Student: The target is a bacterial winged helix-turn-helix transcriptional regulator.

Target sequence: MTDVVSGACRALAHPVRRALLRSMSAGECDVGHLCTGAALDQPTVSKHLAALRRAGLVQVRVDGPRRCYSLAHPETLRPLLALLEELANRDDAAER

Starting minibinder: SDEIKREFREVLKELFDIMKAAADEDEEEEDEEDDDTEEMLEKIVMALIKFANYYQAFKEGRIGEEALREVIEMIREFLREL

Backbone model:
């Protein structure tokens, strides 16, 4: 719980990392799905995921050859991520 | 209800913008990320988590508009003390 606070600020300031976290808000995602959704290559997404894991924001589950990522503290992070997305989109009236 | 949501988001956006400015890793000339800066960033994240939980409770009907106004004042006081 406390580790979420220590690492979260820098990750939450980063728009790509916020977008990855939002993708995981609905549930567990594998790396391939995250790459497609973010329109980024796998090395780039993997670097962001490693940073999010170090910050304590995501956890990984190994399923054979697949790595599946999910929010480490979904009950805490999901409301925060939704609120931050509203704040980021406030100046863009077209997005709801 | 829509007015208070807008007011809440406005005060919280100020806090979020401060967090983004302080956490901007692209500005190495702002290498003021010593112990005091890191402590401030941690306080901001803890506050954002708390305020987001109150906002979620409001959206779910667990707290009313009067309670959310008190939260807005807590955010304003927090901003004043930064």

All structures and effects on binding here are computed, not measured, and reflect how a prediction judges the interface.

What does E38D+E42K+I49V do to binding? The binder's Glu38 forms a salt bridge with target Arg10, its Glu42 grazes target Val5 and Ser6, and its Ile49 rests on target Thr76.

Tutor: Predicted binding weakens. The mutant has no reliably modelled placement, so there are no new contacts to interpret and no single mutation to blame. The starting design remains our template, the best design so far.

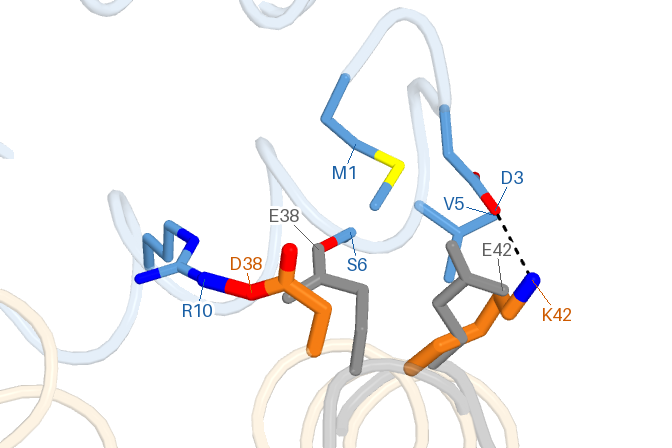
E42K and E38D near target Val5, Ser6 and Arg10, with old side chains gray, new ones orange and target residues blue. The close-ups each come from a single predicted structure, whose polar contacts are dashed; a bond that most other predictions lack is treated as absent in the text.

Student: Is E42K alone tolerated, given that light touch on target Val5 and Ser6?

Tutor: Yes, predicted affinity is about unchanged, and the template stays. Lys42 lies against target Val5. This suggests that the previous loss involves E38D, I49V or the combination.

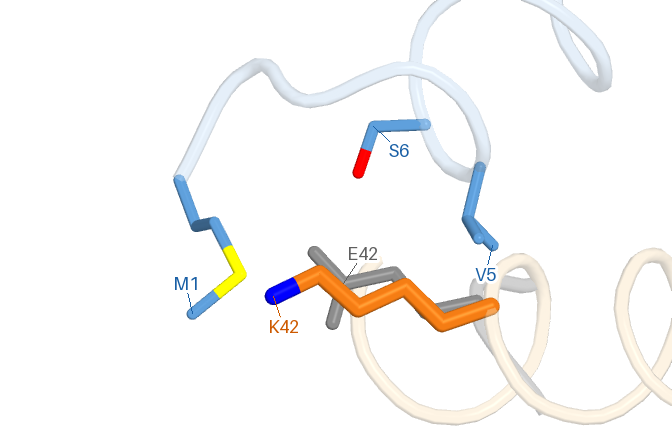
E42K beside target Met1, Val5 and Ser6.

Student: Does F8A+F16I+E38D outperform the template? Besides Glu38 with its salt bridge, it changes binder Phe8, which contacts target Leu83, and Phe16, which contacts target Arg18, Leu84 and Leu87.

Tutor: No, it is predicted to underperform, with no dependable binding arrangement. Shrinking the aromatic side chains plausibly removes hydrophobic packing, though E38D may contribute.

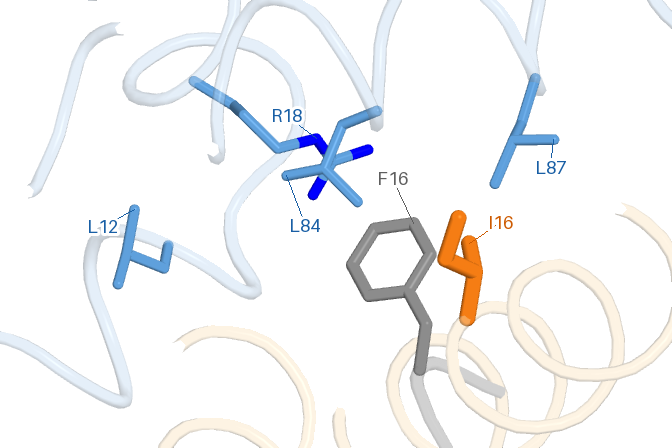
F16I among target Leu12, Arg18, Leu84 and Leu87.

Student: Does A52M help, hurt or make no difference? Ala52, on the binder's second helix, sits against target Leu80 and Leu83.

Tutor: It hurts predicted binding badly, and the complex becomes uncertain. Alanine probably lets the helices approach closely, leaving no room for methionine.

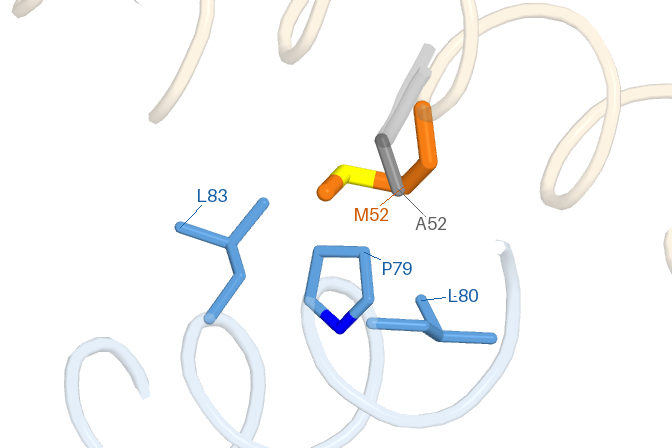
A52M beside target Pro79, Leu80 and Leu83.

Student: What follows from E38D+E42T+A52W? These binder positions face target Arg10, the Val5 and Ser6 pair, and the Leu80 and Leu83 pair, respectively.

Tutor: Binding is predicted to weaken, and no trustworthy complex emerges. Bulky tryptophan fits the idea of crowding at position 52, but its effect isn't isolated.

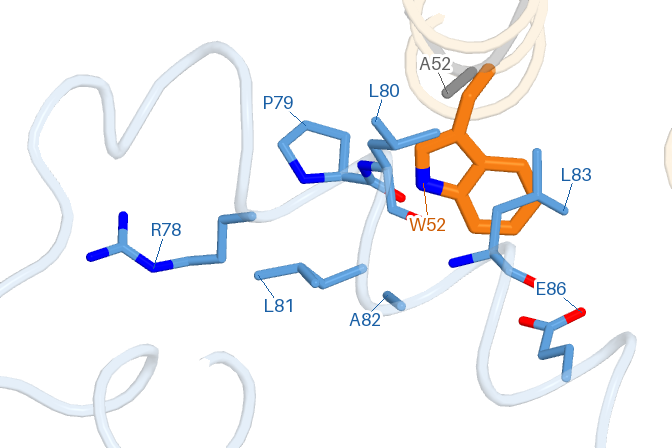
A52W laid onto the template's pose, near target Pro79, Leu80 and Leu83.

Student: Is E25K+I49V+K59A tolerated? Binder Glu25 has no stable partner, Ile49 meets target Thr76, and Lys59 pairs with target Glu86.

Tutor: No, predicted affinity falls. Val49 still reaches Thr76, but Ala59 loses the salt bridge, and binder Val45 leaves target Ala8. Either the missing charge pair or looser packing could be responsible.

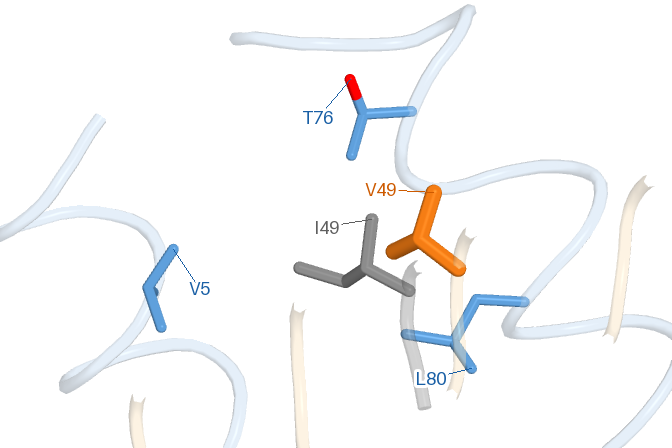
I49V near target Val5, Thr76 and Leu80.

Student: Does A23V+E38K beat the template? Binder Ala23 touches target Ala13, and Glu38 pairs with target Arg10.

Tutor: Yes, by a large predicted margin, and it becomes the template. Val23 nestles against target Cys9 and Arg10, while Lys38 contacts target Thr2 and forms a salt bridge with target Asp3. Binder Phe16 gains target Leu12, Ala52 gains target Pro79, and Glu33 hydrogen-bonds to target Ser6, although binder Val45 and Met46 lose target Ala8 and Val5. Added nonpolar bulk and a new charge partner may together reseat the binder.

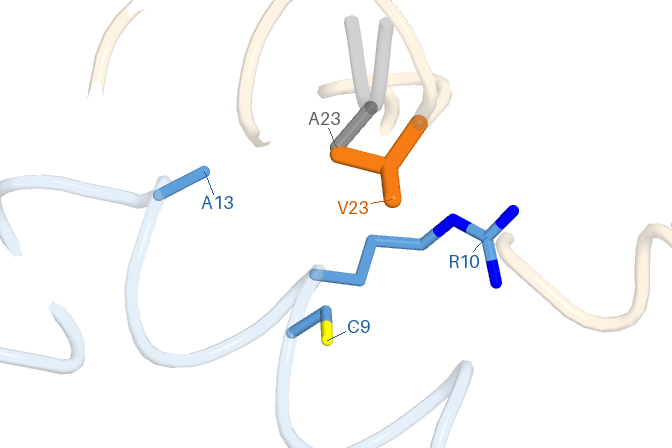
A23V beside target Cys9, Arg10 and Ala13.

Student: How would you rate F16V+M19F+I49M? Binder Phe16 contacts target Leu12, Arg18, Leu84 and Leu87; Met19 covers target Cys9, Leu12 and Ala13; and Ile49 meets target Thr76.

Tutor: It hurts severely in the prediction, which cannot place the binder with confidence. All the replacements are hydrophobic, so shape probably matters as well as greasiness.

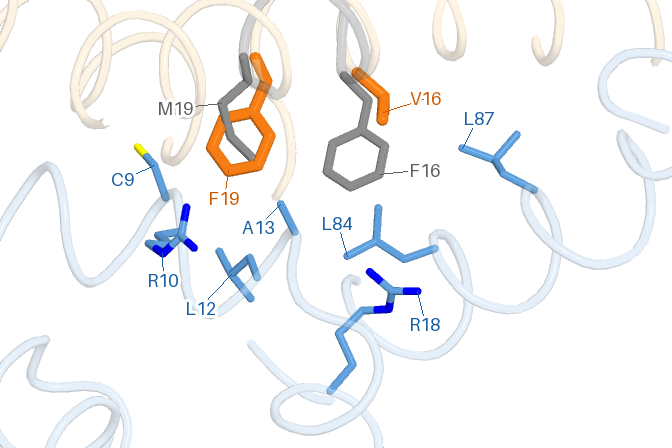
M19F and F16V near target Cys9, Leu12, Leu84 and Leu87.

Student: What is the consequence of F16L+E32R+E33Q? Alongside Phe16 in its leucine-rich patch, this changes the binder's loop, where Glu32 lies near the like-charged target Asp3 and Glu33 bonds with target Ser6 and Arg10.

Tutor: Modelled binding becomes much weaker. Leu16 keeps only target Leu84, neither new loop residue holds a contact, and binder Lys38 loses its bridge to Asp3. Leucine seems unable to span the patch as the ring does, though the loop changes may matter too.

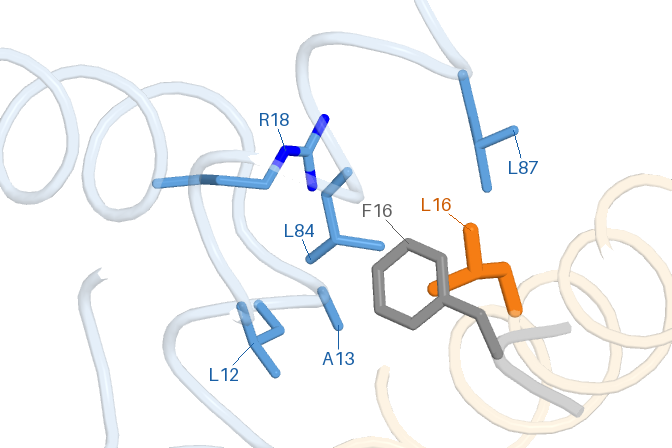
F16L among target Leu12, Arg18, Leu84 and Leu87.

Student: Can the binder accept G64S? Gly64 is a loop residue with no lasting target contact.

Tutor: Yes, computed affinity is similar, and the template stays. Ser64 also finds no partner. Binder Phe16 and Gln56 lose target Leu87 and Pro79, respectively, at no evident cost.

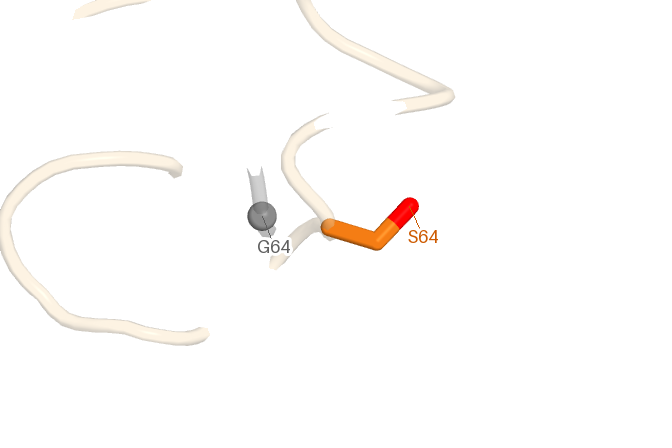
G64S, with no target residue close enough to draw.

Student: Does E32N+A52P outperform the template? Binder Glu32 is near target Asp3, and Ala52 fits against target Pro79, Leu80 and Leu83.

Tutor: No, it is predicted to fall far short, without a credible docked arrangement. Proline lacks the backbone hydrogen that a helix uses for bonding, so distortion is a likely cause, although E32N isn't tested separately.

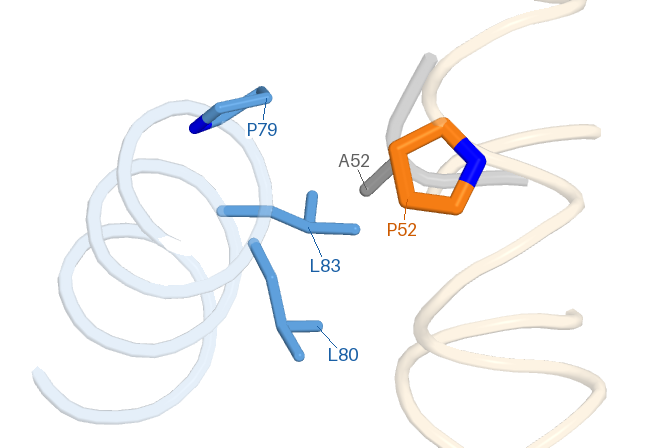
A52P beside target Pro79, Leu80 and Leu83.

Student: Is D26L helpful, harmful or neutral? Asp26, on the binder's first helix, makes no consistent target contact.

Tutor: Neutral in the prediction, so the template is unchanged. Leu26 brushes target Ser6 and Arg10, while binder Glu33 loses its bonds to them, possibly an even trade.

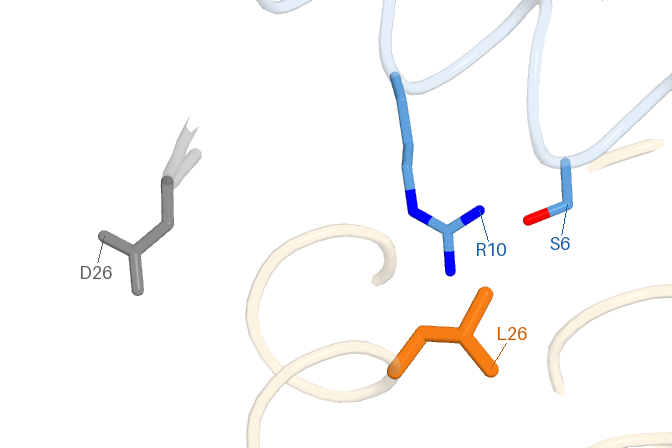
D26L near target Ser6 and Arg10, with the old binder laid onto the new pose.

Student: How does V23Q+E28V+V45L affect binding? Binder Val23 contacts target Cys9 and Arg10, Glu28 has no regular partner, and Val45 touches target Cys9.

Tutor: Predicted binding is about the same, so these aren't adopted. Gln23 keeps those contacts and hydrogen-bonds to the backbone of both residues, Val28 stays unengaged, and Leu45 meets Cys9. Binder Met19 loses target Leu12 and Ala13, which may offset any gain.

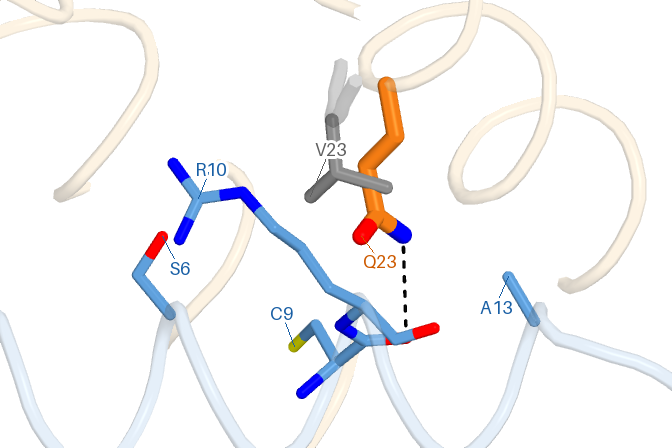
V23Q near target Cys9, Arg10 and Ala13.

Student: Is E27I+E29M+Y55M tolerated? Binder Glu27 has no stable contact, Glu29 touches target Arg10 with a backbone hydrogen bond, and Tyr55 lies on target Leu83 and Glu86, hydrogen-bonding to the latter.

Tutor: No, expected affinity drops sharply. Ile27 reaches target His14 and Pro15, but Met29 and Met55 disengage. Binder Phe8, Phe16 and Glu33 also lose target Leu83, Leu87 and Ser6, respectively. The new patch apparently cannot repay those losses.

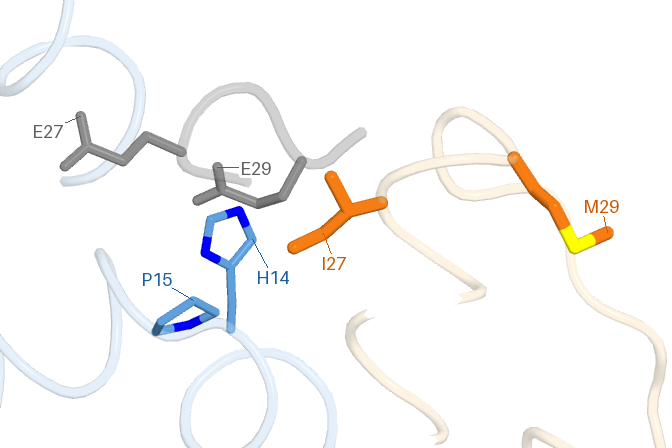
E27I and E29M with target His14 and Pro15, the old binder laid onto the new pose.

Student: Does E42P do better than the template? Binder Glu42 only skims target Val5.

Tutor: No, its predicted binding is far worse. Pro42 contacts Val5, but binder Phe16 loses target Leu12, Met19 loses target Cys9, and Lys38 loses its bridge to target Asp3. Since lysine is tolerated here in the starting design, proline probably acts by disturbing the helix.

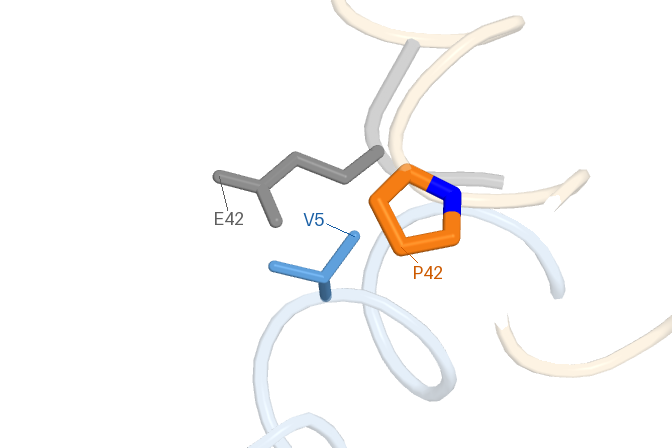
E42P beside target Val5.

Student: How do you rate R9M+E10D+D26L? Binder Arg9 lies against target Glu86, Leu87 and Arg90, pairing with the glutamate but close to the arginine's like charge. Binder Glu10 and Asp26 lack steady partners.

Tutor: It helps predicted binding and becomes the template. Met9 keeps the packing and adds target Leu83, Asp10 forms a salt bridge with target Arg90, and Leu26 grazes target Ser6 and Arg10. Trading repulsion for attraction near Arg90 is a plausible reason. D26L alone is neutral, which points toward the other mutations without separating them.

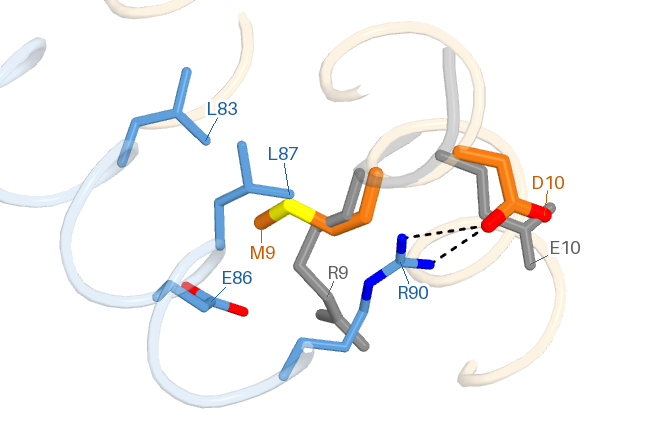
R9M and E10D near target Leu83, Glu86, Leu87 and Arg90.

Student: What does V45L do by itself? Binder Val45 rests on target Cys9.

Tutor: Predicted binding strengthens, and this mutant becomes the template. Leu45 still contacts Cys9, so the contacts alone don't explain the gain; leucine may fill the space better. Its neutral showing with V23Q+E28V on the earlier template suggests that context matters.

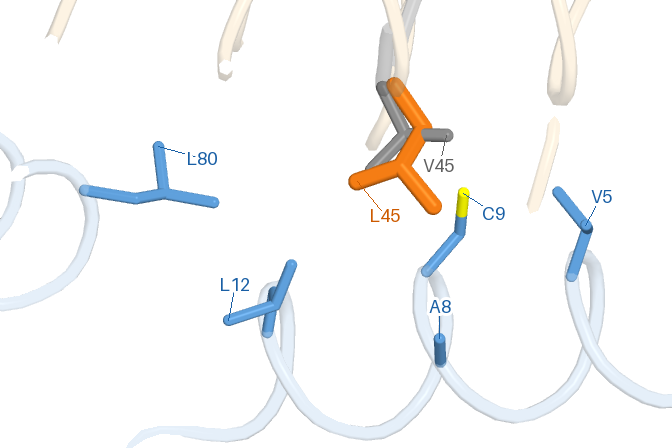
V45L near target Ala8, Cys9 and Leu12.

Student: Is M19F+N53Q tolerated? Binder Met19 covers target Cys9, Leu12 and Ala13, while Asn53 just reaches target Pro79.

Tutor: Yes, modelled affinity is about level, and the template stays. Phe19 keeps Cys9 and Leu12, and Gln53 remains marginal. Binder Phe16 swaps target Leu12 for Arg18, and target Ala13 meets binder Val23 in place of Lys20. The neighbours seem to accommodate the ring.

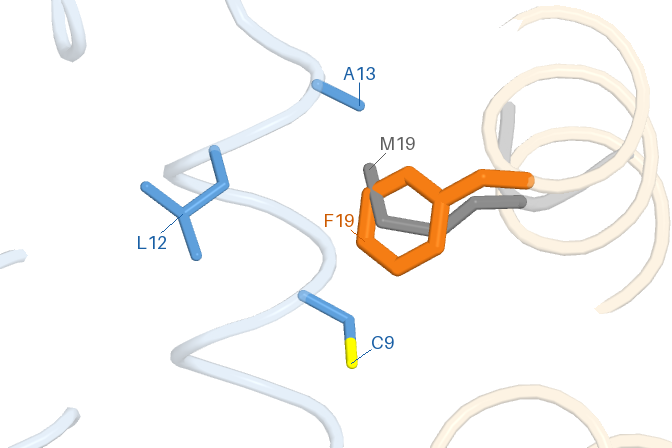
M19F beside target Cys9, Leu12 and Ala13.

Student: Does M19Q, facing that same patch of target Cys9, Leu12 and Ala13, outperform the template?

Tutor: No, it is predicted to bind less well. Gln19 hydrogen-bonds to the Cys9 backbone but gives up the packing, and binder Phe16 and Lys20 lose target Leu12 and Ala13. With phenylalanine tolerated, this site appears to prefer a nonpolar side chain.

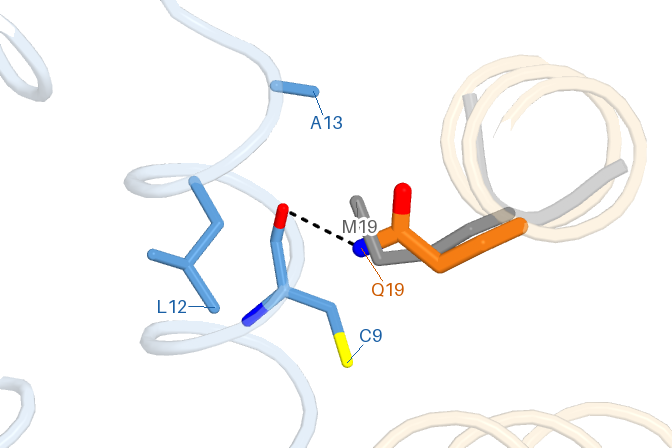
M19Q beside target Cys9, Leu12 and Ala13.

Student: Which design is best overall?

Tutor: The one carrying R9M+E10D+A23V+D26L+E38K+V45L. It has a confidently modelled interface and is predicted to bind far better than the start.

Final sequence: SDEIKREFMDVLKELFDIMKAAVDELEEEEDEEDDDTKEMLEKILMALIKFANYYQAFKEGRIGEEALREVIEMIREFLREL

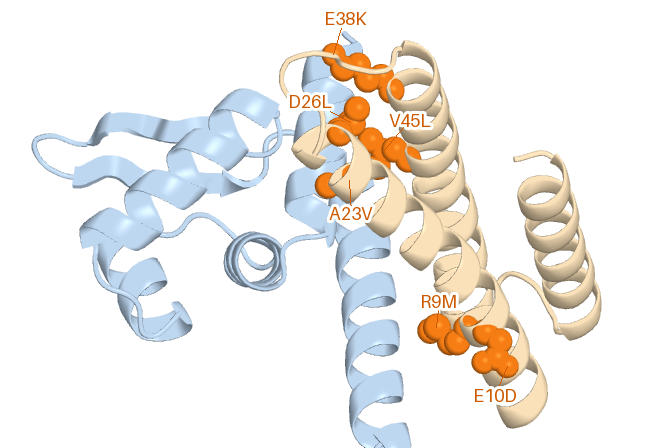
The final complex, with the target pale blue, the binder pale orange and side chains that differ from the start as orange spheres.

Student: So what does this target want from a binder?

Tutor: The predictions favor hydrophobic coverage of two neighbouring areas. Around target Cys9, Leu12 and Ala13, that means binder Met19, Val23, Leu41 and Leu45, with single mutations supporting the choices at 19 and 45. Around target Leu80, Leu83, Leu84 and Leu87, it means binder Phe8, Met9, Tyr55 and a small Ala52. The ring of Phe16 links both areas.

They also favor complementary charges at the edges: binder Lys38 with target Asp3, binder Asp10 with target Arg90, and binder Lys59 with target Glu86, though that evidence comes from combined mutations.

They disfavor proline in the second helix, bulk at position 52, a polar residue at 19, and combinations that strip away the aromatic side chains at 8, 16 or 55.